# Side-chain substitutions in a nanobody against a PknH-like protein

The target is a PknH-like extracellular domain-containing protein from *Mycobacteroides*.

Target sequence: MVVSPTYHQAVTRTVLSTVALLTAVALAGCSGTVEGQAVKPSASALGIRSINQVLPDITELAKVLGSPMKVGYPDGQPGGADILSGGFKGAEPAECVPVKLSGAQGTYQGARVKSAVVIEWETSTELKAFPRPFFSVQAAVVELGSHGDARDLYARASTLWQRCQGKTIVTHDVAVTGETFADNITQVSDAKGMLTAVDVQSAVGTSTSPNRYQRAFTAVSEYLVDVRVVNTAWRTGDSMNPDNAVAVAQLIASRISSPS

Starting nanobody, numbered sequentially rather than by an antibody scheme: EVQLVESGGGVVQPGGSLRLSCAASGHMSSMYFMYWYRQAAGIERELIASISYLGSTKYADSVKGRFTISRDNSENTMYLQMNSLRAEDTGLYYCVKVFFNPWKEDDITTVWGQGTLVTVSS

Co-folded model of the target and the binder:
Amino acid sequence: MVVSPTYHQAVTRTVLSTVALLTAVALAGCSGTVEGQAVKPSASALGIRSINQVLPDITELAKVLGSPMKVGYPDGQPGGADILSGGFKGAEPAECVPVKLSGAQGTYQGARVKSAVVIEWETSTELKAFPRPFFSVQAAVVELGSHGDARDLYARASTLWQRCQGKTIVTHDVAVTGETFADNITQVSDAKGMLTAVDVQSAVGTSTSPNRYQRAFTAVSEYLVDVRVVNTAWRTGDSMNPDNAVAVAQLIASRISSPS
Amino acid sequence: EVQLVESGGGVVQPGGSLRLSCAASGHMSSMYFMYWYRQAAGIERELIASISYLGSTKYADSVKGRFTISRDNSENTMYLQMNSLRAEDTGLYYCVKVFFNPWKEDDITTVWGQGTLVTVSS
Repeated sequence: MVVSPTYHQAVTRTVLSTVALLTAVALAGCSGTVEGQAVKPSASALGIRSINQVLPDITELAKVLGSPMKVGYPDGQPGGADILSGGFKGAEPAECVPVKLSGAQGTYQGARVKSAVVIEWETSTELKAFPRPFFSVQAAVVELGSHGDARDLYARASTLWQRCQGKTIVTHDVAVTGETFADNITQVSDAKGMLTAVDVQSAVGTSTSPNRYQRAFTAVSEYLVDVRVVNTAWRTGDSMNPDNAVAVAQLIASRISSPS
Repeated sequence: EVQLVESGGGVVQPGGSLRLSCAASGHMSSMYFMYWYRQAAGIERELIASISYLGSTKYADSVKGRFTISRDNSENTMYLQMNSLRAEDTGLYYCVKVFFNPWKEDDITTVWGQGTLVTVSS
């Protein structure tokens, strides 16, 4: 019996004997049960299916948008909640940041995120001879613990987005030159299980034309699909289908419901 | 991968004009800034013009009123129109693209062109 400084911890190992002995249990037998077939392989296989499999390929996306597309940055590598955006430092009101930014971590606060993927697609410039709208399409797909968790989070997001209708998010110190941007949240709607908005972003103190971001957010199964679309060309003749973000969200949702 | 190729440099007399172009290849992110820097011999690079992804512009005092930065996102090209050139405008002109991952604001990527030489001499 060792009573030194670990006397209160001297428990157990000893005898061990018997105790140590318990080692019989530690050994082979027990990982046991037939569960070894279904349970253990299932548990270790939890990461076999990758969430990025729900993302459309560029051919499907181009058909929906009517423009040739390519993968941008980020490129759709799956991860956990840590790949979602922490927001913009200095953005006010900070609570409305999720309305302007797809995949904001604040949207998922308190939820169990099992996996996530974020991706940007952009119009391919390799065929400049085509006078097509130039898009940036940003999407986040997030898998939660259950269908109920996803529906509850959708309802929470809908309440938040509606409270942000008409508010302007001001973000200071953007980029090397310290720009200030303003995002005016407009046209918030929750209809047919699709939450939508238009985010009108401008540079404060300038006469430049604003960017108009289409937003779409929906829940399907245990997933949340969060899309942001903008025309990145400044030419005034460019027009966009006003439903582009919805169309991309629906494409992703259909792939979740009917994986090929 | 993003690559930048400048063109339009050359030799010009004082008071003349040049138009620099910067063609970008690779992806076209919606959240980026573009810059022109110049470097005279033996001097550190100087930021002379910038344009944000919303089209807002800034200029160094030394070029304000004489230089104009612009870009055409549909062609993924940036321009620098240089008027009323002076001998002190001589140097290597670099285009620079800075973009960041909108999901991680501190994930910033900077890409430099190879530079195009502008010589203003009488």

All structures and changes in binding described here are computational predictions, not measurements.

## Contacts across the three CDR loops

The first variant, H27N+G55Q+D107W, scores below the starting nanobody, which remains the parent sequence. In the parent, binder H27 rests against target G72 and E122, and binder D107 hydrogen-bonds to target Y73. Tryptophan cannot accept that bond as a carboxylate does, but the variant has no reliable modelled placement, so the cause is uncertain.

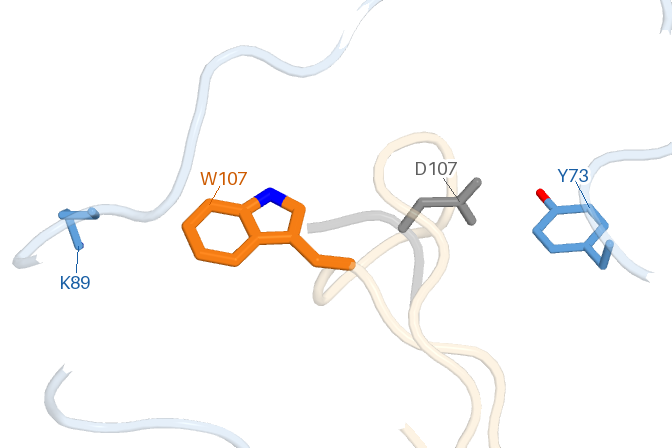
D107W overlaid on the parent's pose near target Y73 and K89, with the old side chain gray, the new one orange and target residues blue. The close-ups each come from a single predicted structure, whose polar contacts are dashed; the description keeps to bonds found in a majority of the models.

S52D+F100L is predicted to be strongly deleterious, and its position on the target is unresolved. Binder S52 originally grazes target E179 and F181, and binder F100 grazes target F88 and V174. An aspartate might repel E179, while leucine might offer its nonpolar neighbours too little surface.

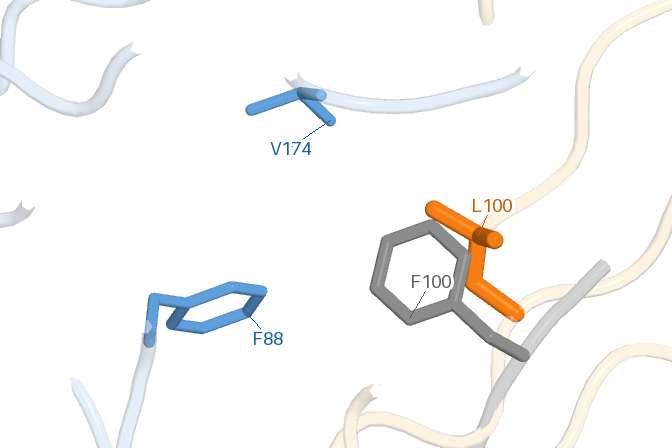
F100L beside target F88 and V174.

With G26A+L54V+P102N, the modelled interaction gets weaker. Binder L54 normally nestles among target F181, Q201, S202, A203 and N211, which a shorter valine may not reach. Replacing glycine and proline also alters backbone flexibility, and without a dependable structure these effects cannot be separated.

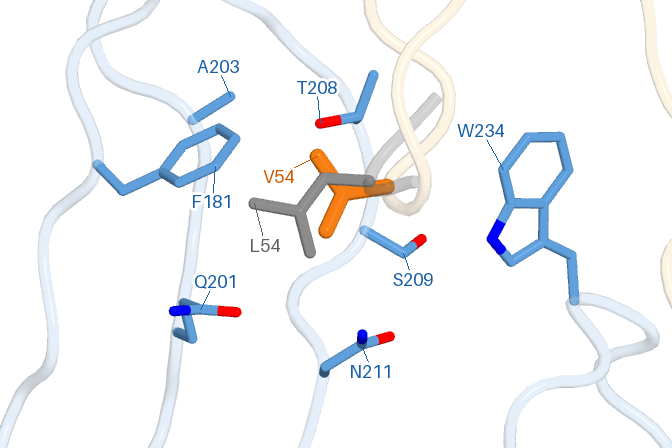
L54V overlaid on the parent's pose, with target F181, Q201, A203 and N211.

## CDR1 and its neighbouring loops

H27F+Y35I outperforms the parent in silico and becomes the new parent sequence. Binder F27 only brushes target E122, where histidine sat more closely, and position 35 trades target V176 for T177. The nanobody shifts, bringing its F33, K58 and N73 against target T177, E179 and W234, respectively, while hydrogen bonds to target S136 and T232 disappear. The gain may reflect this repositioning more than either new side chain.

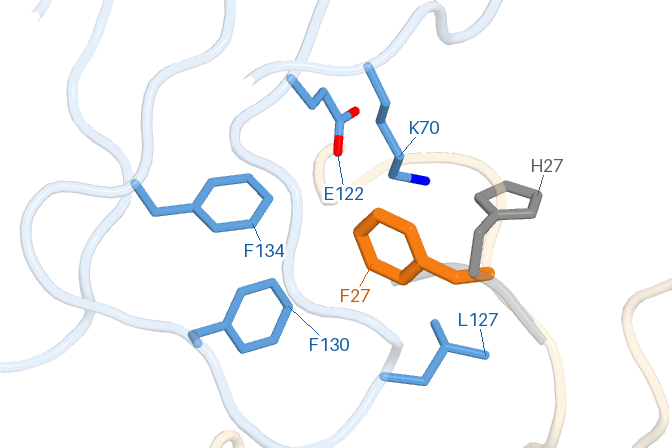
H27F near target K70, E122 and F134, with the earlier binder overlaid on the new pose.

F27H+M28R+W103F is predicted to be beneficial and is carried forward. Histidine returns to position 27, and binder R28 forms a backbone hydrogen bond with target E122. Like the tryptophan it replaces, F103 sits against target P74, S102, V118, Q138 and A139 and bonds backbone to backbone with target S85, so a smaller ring appears sufficient. As the pose adjusts, binder S30 regains its bond to target S136, and binder P102 settles against target P74 and Q138. No single substitution can be credited.

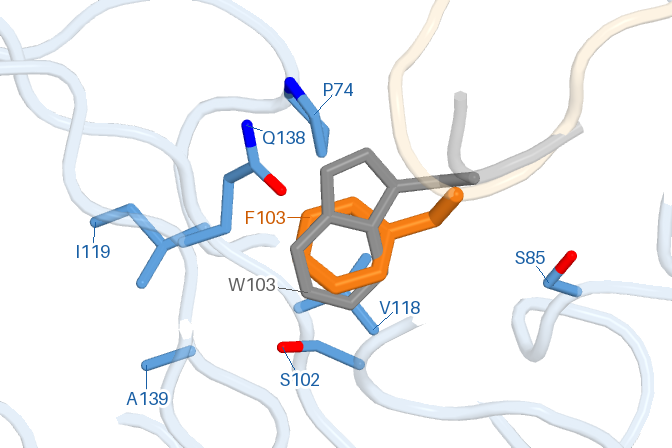
W103F among target P74, S85, S102, V118 and Q138.

Y53L+N101Q scores far below this parent and yields no trustworthy complex. In the parent, binder Y53 leans on target F181, and binder N101 on target Y73 and P74. Losing an aromatic pairing or lengthening a closely fitted amide side chain could each be responsible.

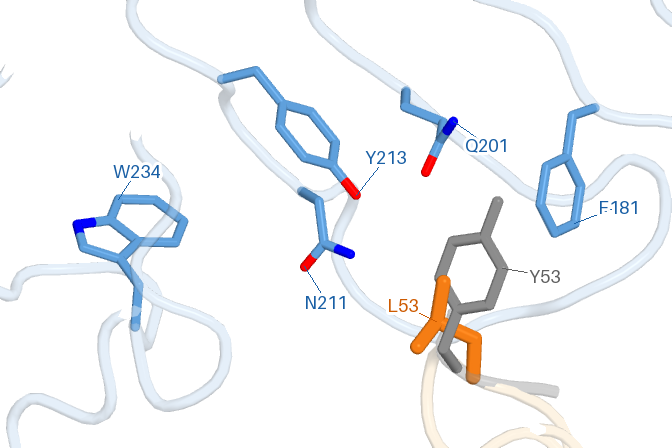
Y53L with target F181, Q201, N211 and Y213.

H27L+S30N+L54W also underperforms badly in silico. Binder L27 stays peripheral, while N30 hydrogen-bonds to target T232 where serine bonded to S136. Binder W54 reaches target Y213 but gives up leucine's contacts with target S202 and A203, and binder Y53 comes away from target F181. The larger side chains may push the nanobody out of a better fit, despite making new hydrogen bonds.

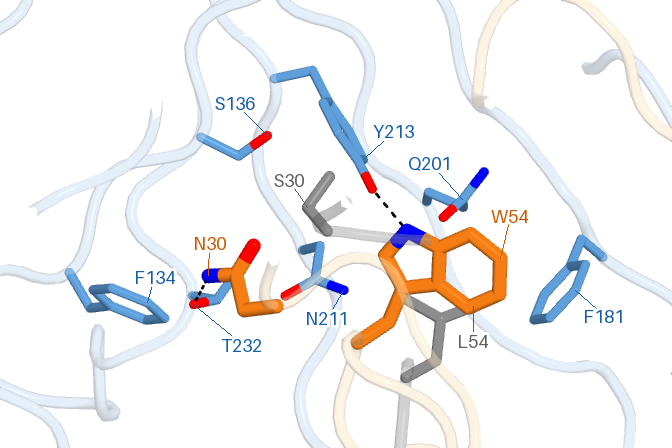
L54W and S30N with target S136, F181, Y213 and T232.

The modelled interaction gets stronger with I35Y+V98E, which becomes the parent sequence. The restored Y35 lies against target V176, which isoleucine was only skimming, and binder E98 lightly touches target A175. In the shifted pose, binder S30 and Y53 gain hydrogen bonds to target E120 and Q201, respectively, and binder H27 meets target Y73. Tyrosine's reach may help in this background, but its effect is not isolated from that of E98.

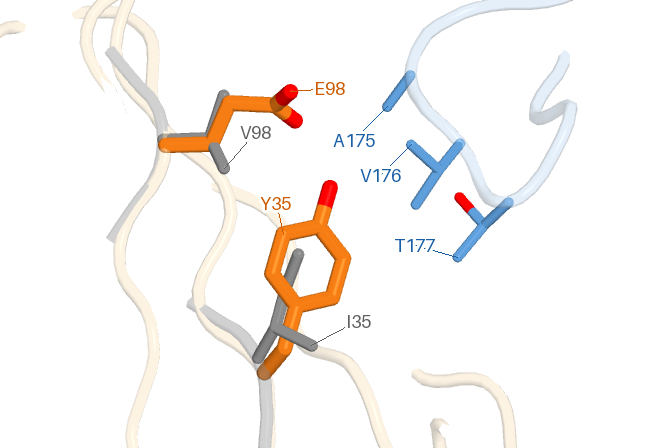
I35Y and V98E beside target A175, V176 and T177.

## The CDR3 pocket and the surrounding surface

G55D+F103G is predicted to be harmful. Binder D55 makes closer contact with target T208, but glycine at 103 vacates the pocket lined by target P74, S102, V118 and Q138. Binder D107 also loses its hold on target Y73. The missing ring, with its buried nonpolar surface, is a plausible cause.

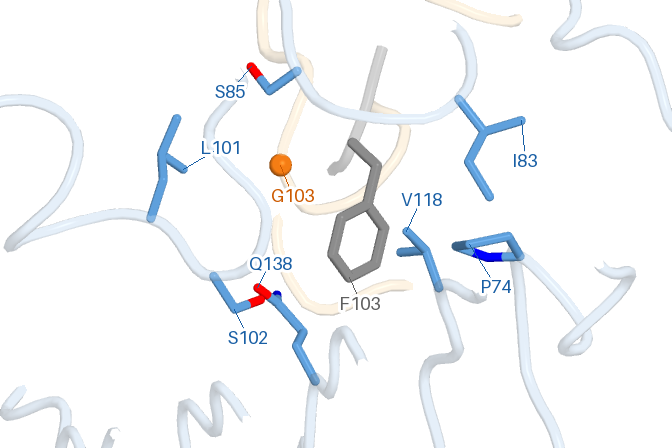
F103G with target P74, S85, S102, V118 and Q138.

F33T+D107L makes the modelled interaction much weaker, leaving no credible placement. In the parent, binder F33 covers a hydrophobic patch of target V174, A175 and F181. Threonine is probably too small and polar to do the same, and leucine cannot reproduce the hydrogen bond from binder D107 to target Y73.

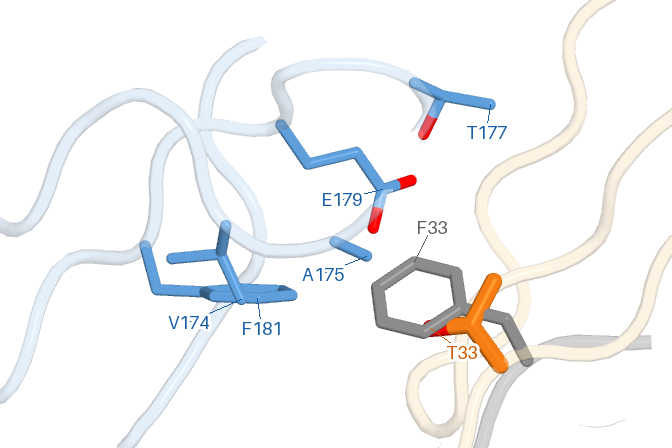
F33T beside target V174, A175 and F181.

G26W+F99L+E105F scores far below the parent. Neither W26 nor L99 makes lasting contact with the target, and F105 lies against target F88 just as glutamate did. The pose moves, and CDR1 loses contacts with target F134 and E120. The substituted residues' own contacts do not explain so large a drop.

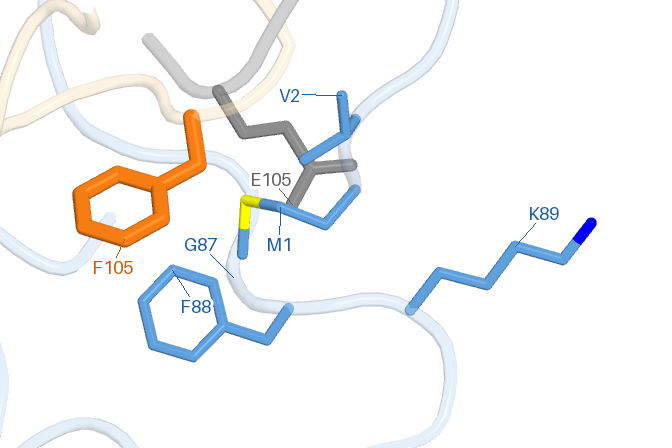
E105F near target G87, F88 and K89.

R28Q+S30Y is predicted to be deleterious. Glutamine gives up arginine's contact with target F134 and its hydrogen bonds to target E122 and T232. Binder Y30 finds new partners, including target Y213, but forfeits serine's bonds to target E120, S136 and Q138. A small hydroxyl side chain seems better suited to this polar cluster.

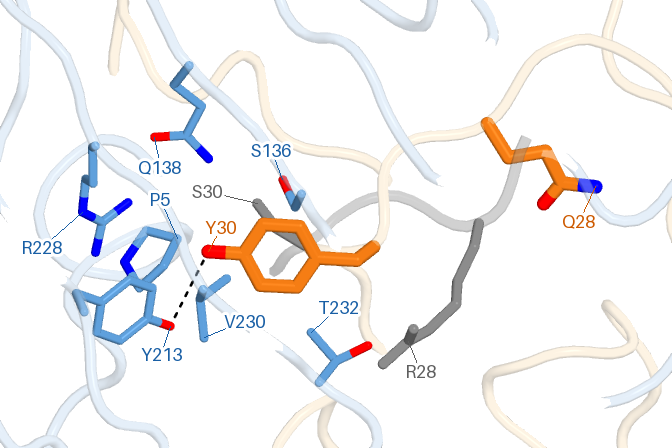
S30Y and R28Q with target S136, Q138, Y213 and T232.

N101T+F103A underperforms in silico. Binder T101 keeps contact with target Y73 but loses P74, while binder A103 merely skirts target residues I83 to G86, without the backbone bond to S85. As with glycine, a small residue at 103 probably leaves the pocket underfilled.

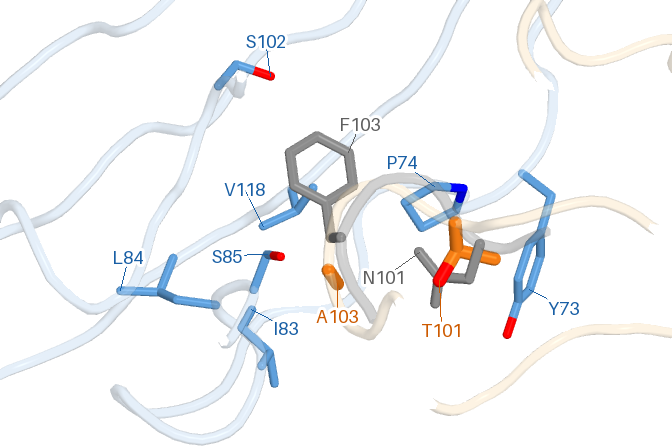
F103A and N101T with target Y73, P74, S85 and V118.

## Around the target's aromatic residues

For H27F+Y53P, the prediction is strongly harmful, and the binding geometry is uncertain. Proline removes the ring that meets target F181 and the hydroxyl that bonds to target Q201, and it may distort CDR2. H27F appeared earlier in a favorable variant, which casts suspicion on Y53P, although H27 now has a contact with target Y73 to lose.

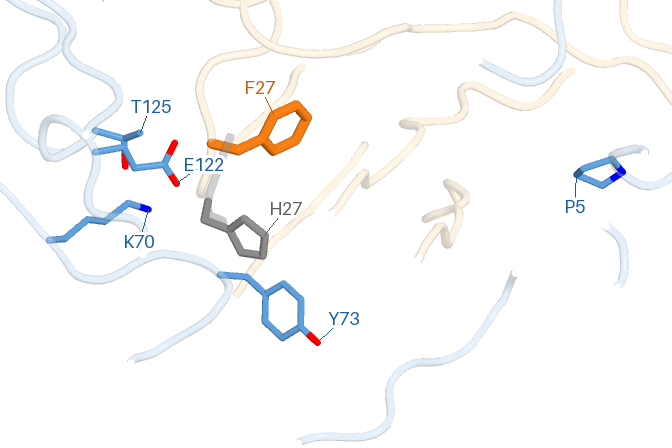
H27F near target K70, Y73, E122 and T125.

The modelled interaction becomes far weaker with R28F+F103H+E105F. Binder F28 exchanges arginine's contacts for a backbone bond with target Y73, and binder F105 remains against target F88. Binder H103 occupies the pocket and hydrogen-bonds to the backbone there, but loses the bond to target S85. These new bonds may not repay the cost of burying a polar ring, and the disruption of CDR1 could matter as much.

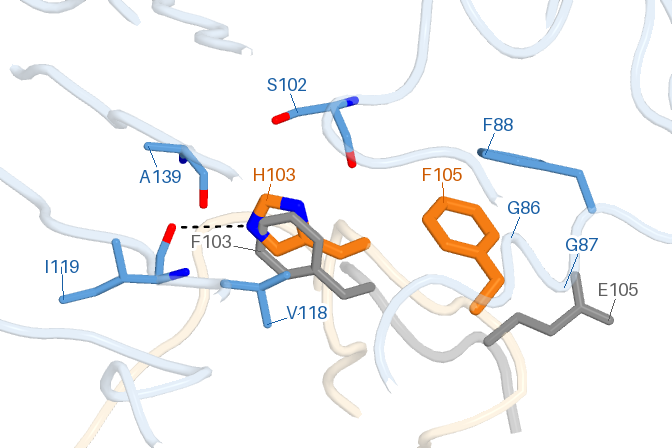
F103H and E105F with target F88, S102, I119 and A139.

M31L+E98V+D107E scores below the parent. Binder L31 loses methionine's contact with target F88, and V98 has no consistent target partner. Binder E107 still hydrogen-bonds to target Y73 but no longer fits closely against it, while binder H27 and R28 lose contacts as the pose shifts. Even conservative changes in shape or length may unsettle the interface.

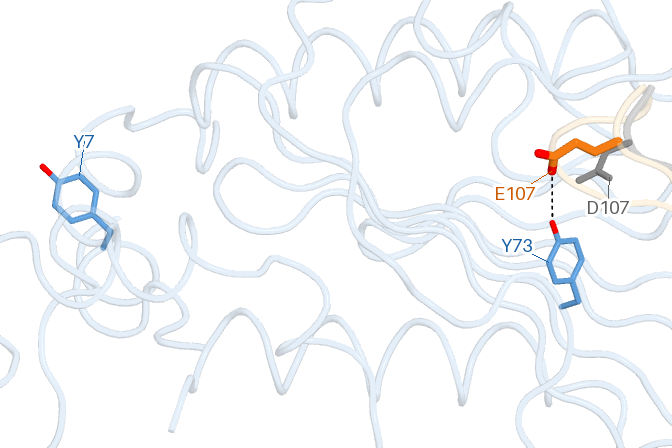
D107E beside target Y7 and Y73.

## The interface as a whole

The best design is the parent sequence established by I35Y+V98E, and it scores far above the starting nanobody in silico. Because positions 27 and 35 return to their original residues, its net substitutions are M28R+V98E+W103F.

Final sequence: EVQLVESGGGVVQPGGSLRLSCAASGHRSSMYFMYWYRQAAGIERELIASISYLGSTKYADSVKGRFTISRDNSENTMYLQMNSLRAEDTGLYYCVKEFFNPFKEDDITTVWGQGTLVTVSS

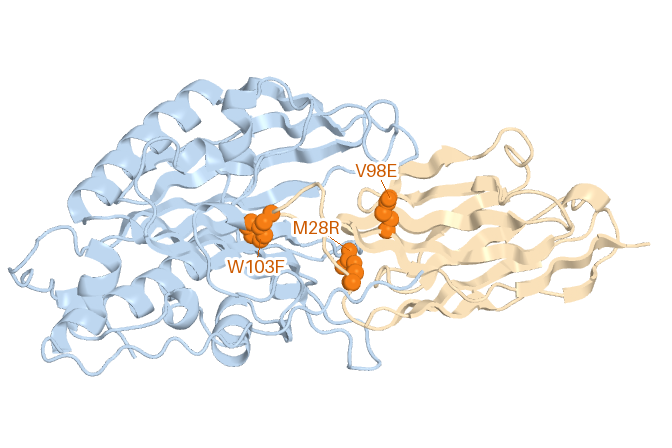
The final complex, with the target pale blue, the binder pale orange and the side chains that differ from the start as orange spheres.

Every variant combines substitutions, so preferences at single positions are inferences. In CDR3, the predictions favor a nonpolar aromatic residue, F103, in the pocket around target P74 and V118. Binder N101 and P102 flank it, and the short carboxylate of D107 bonds to target Y73.

Across the target's V174, V176 and F181 surface, the predictions favor aromatic residues at binder positions 33, 35 and 53, with leucine at 54. Elsewhere in CDR1, they favor a long polar R28 reaching target F134 and T232, a small S30 bonding to target E120, S136 and Q138, and a flexible M31 against target F88.

They argue against small or polar residues at binder position 103, loss of the rings at 33 or 53, extra bulk at 30, resizing L54 and replacing D107. Added hydrogen bonds are not enough to improve a prediction when they come at the expense of the existing fit.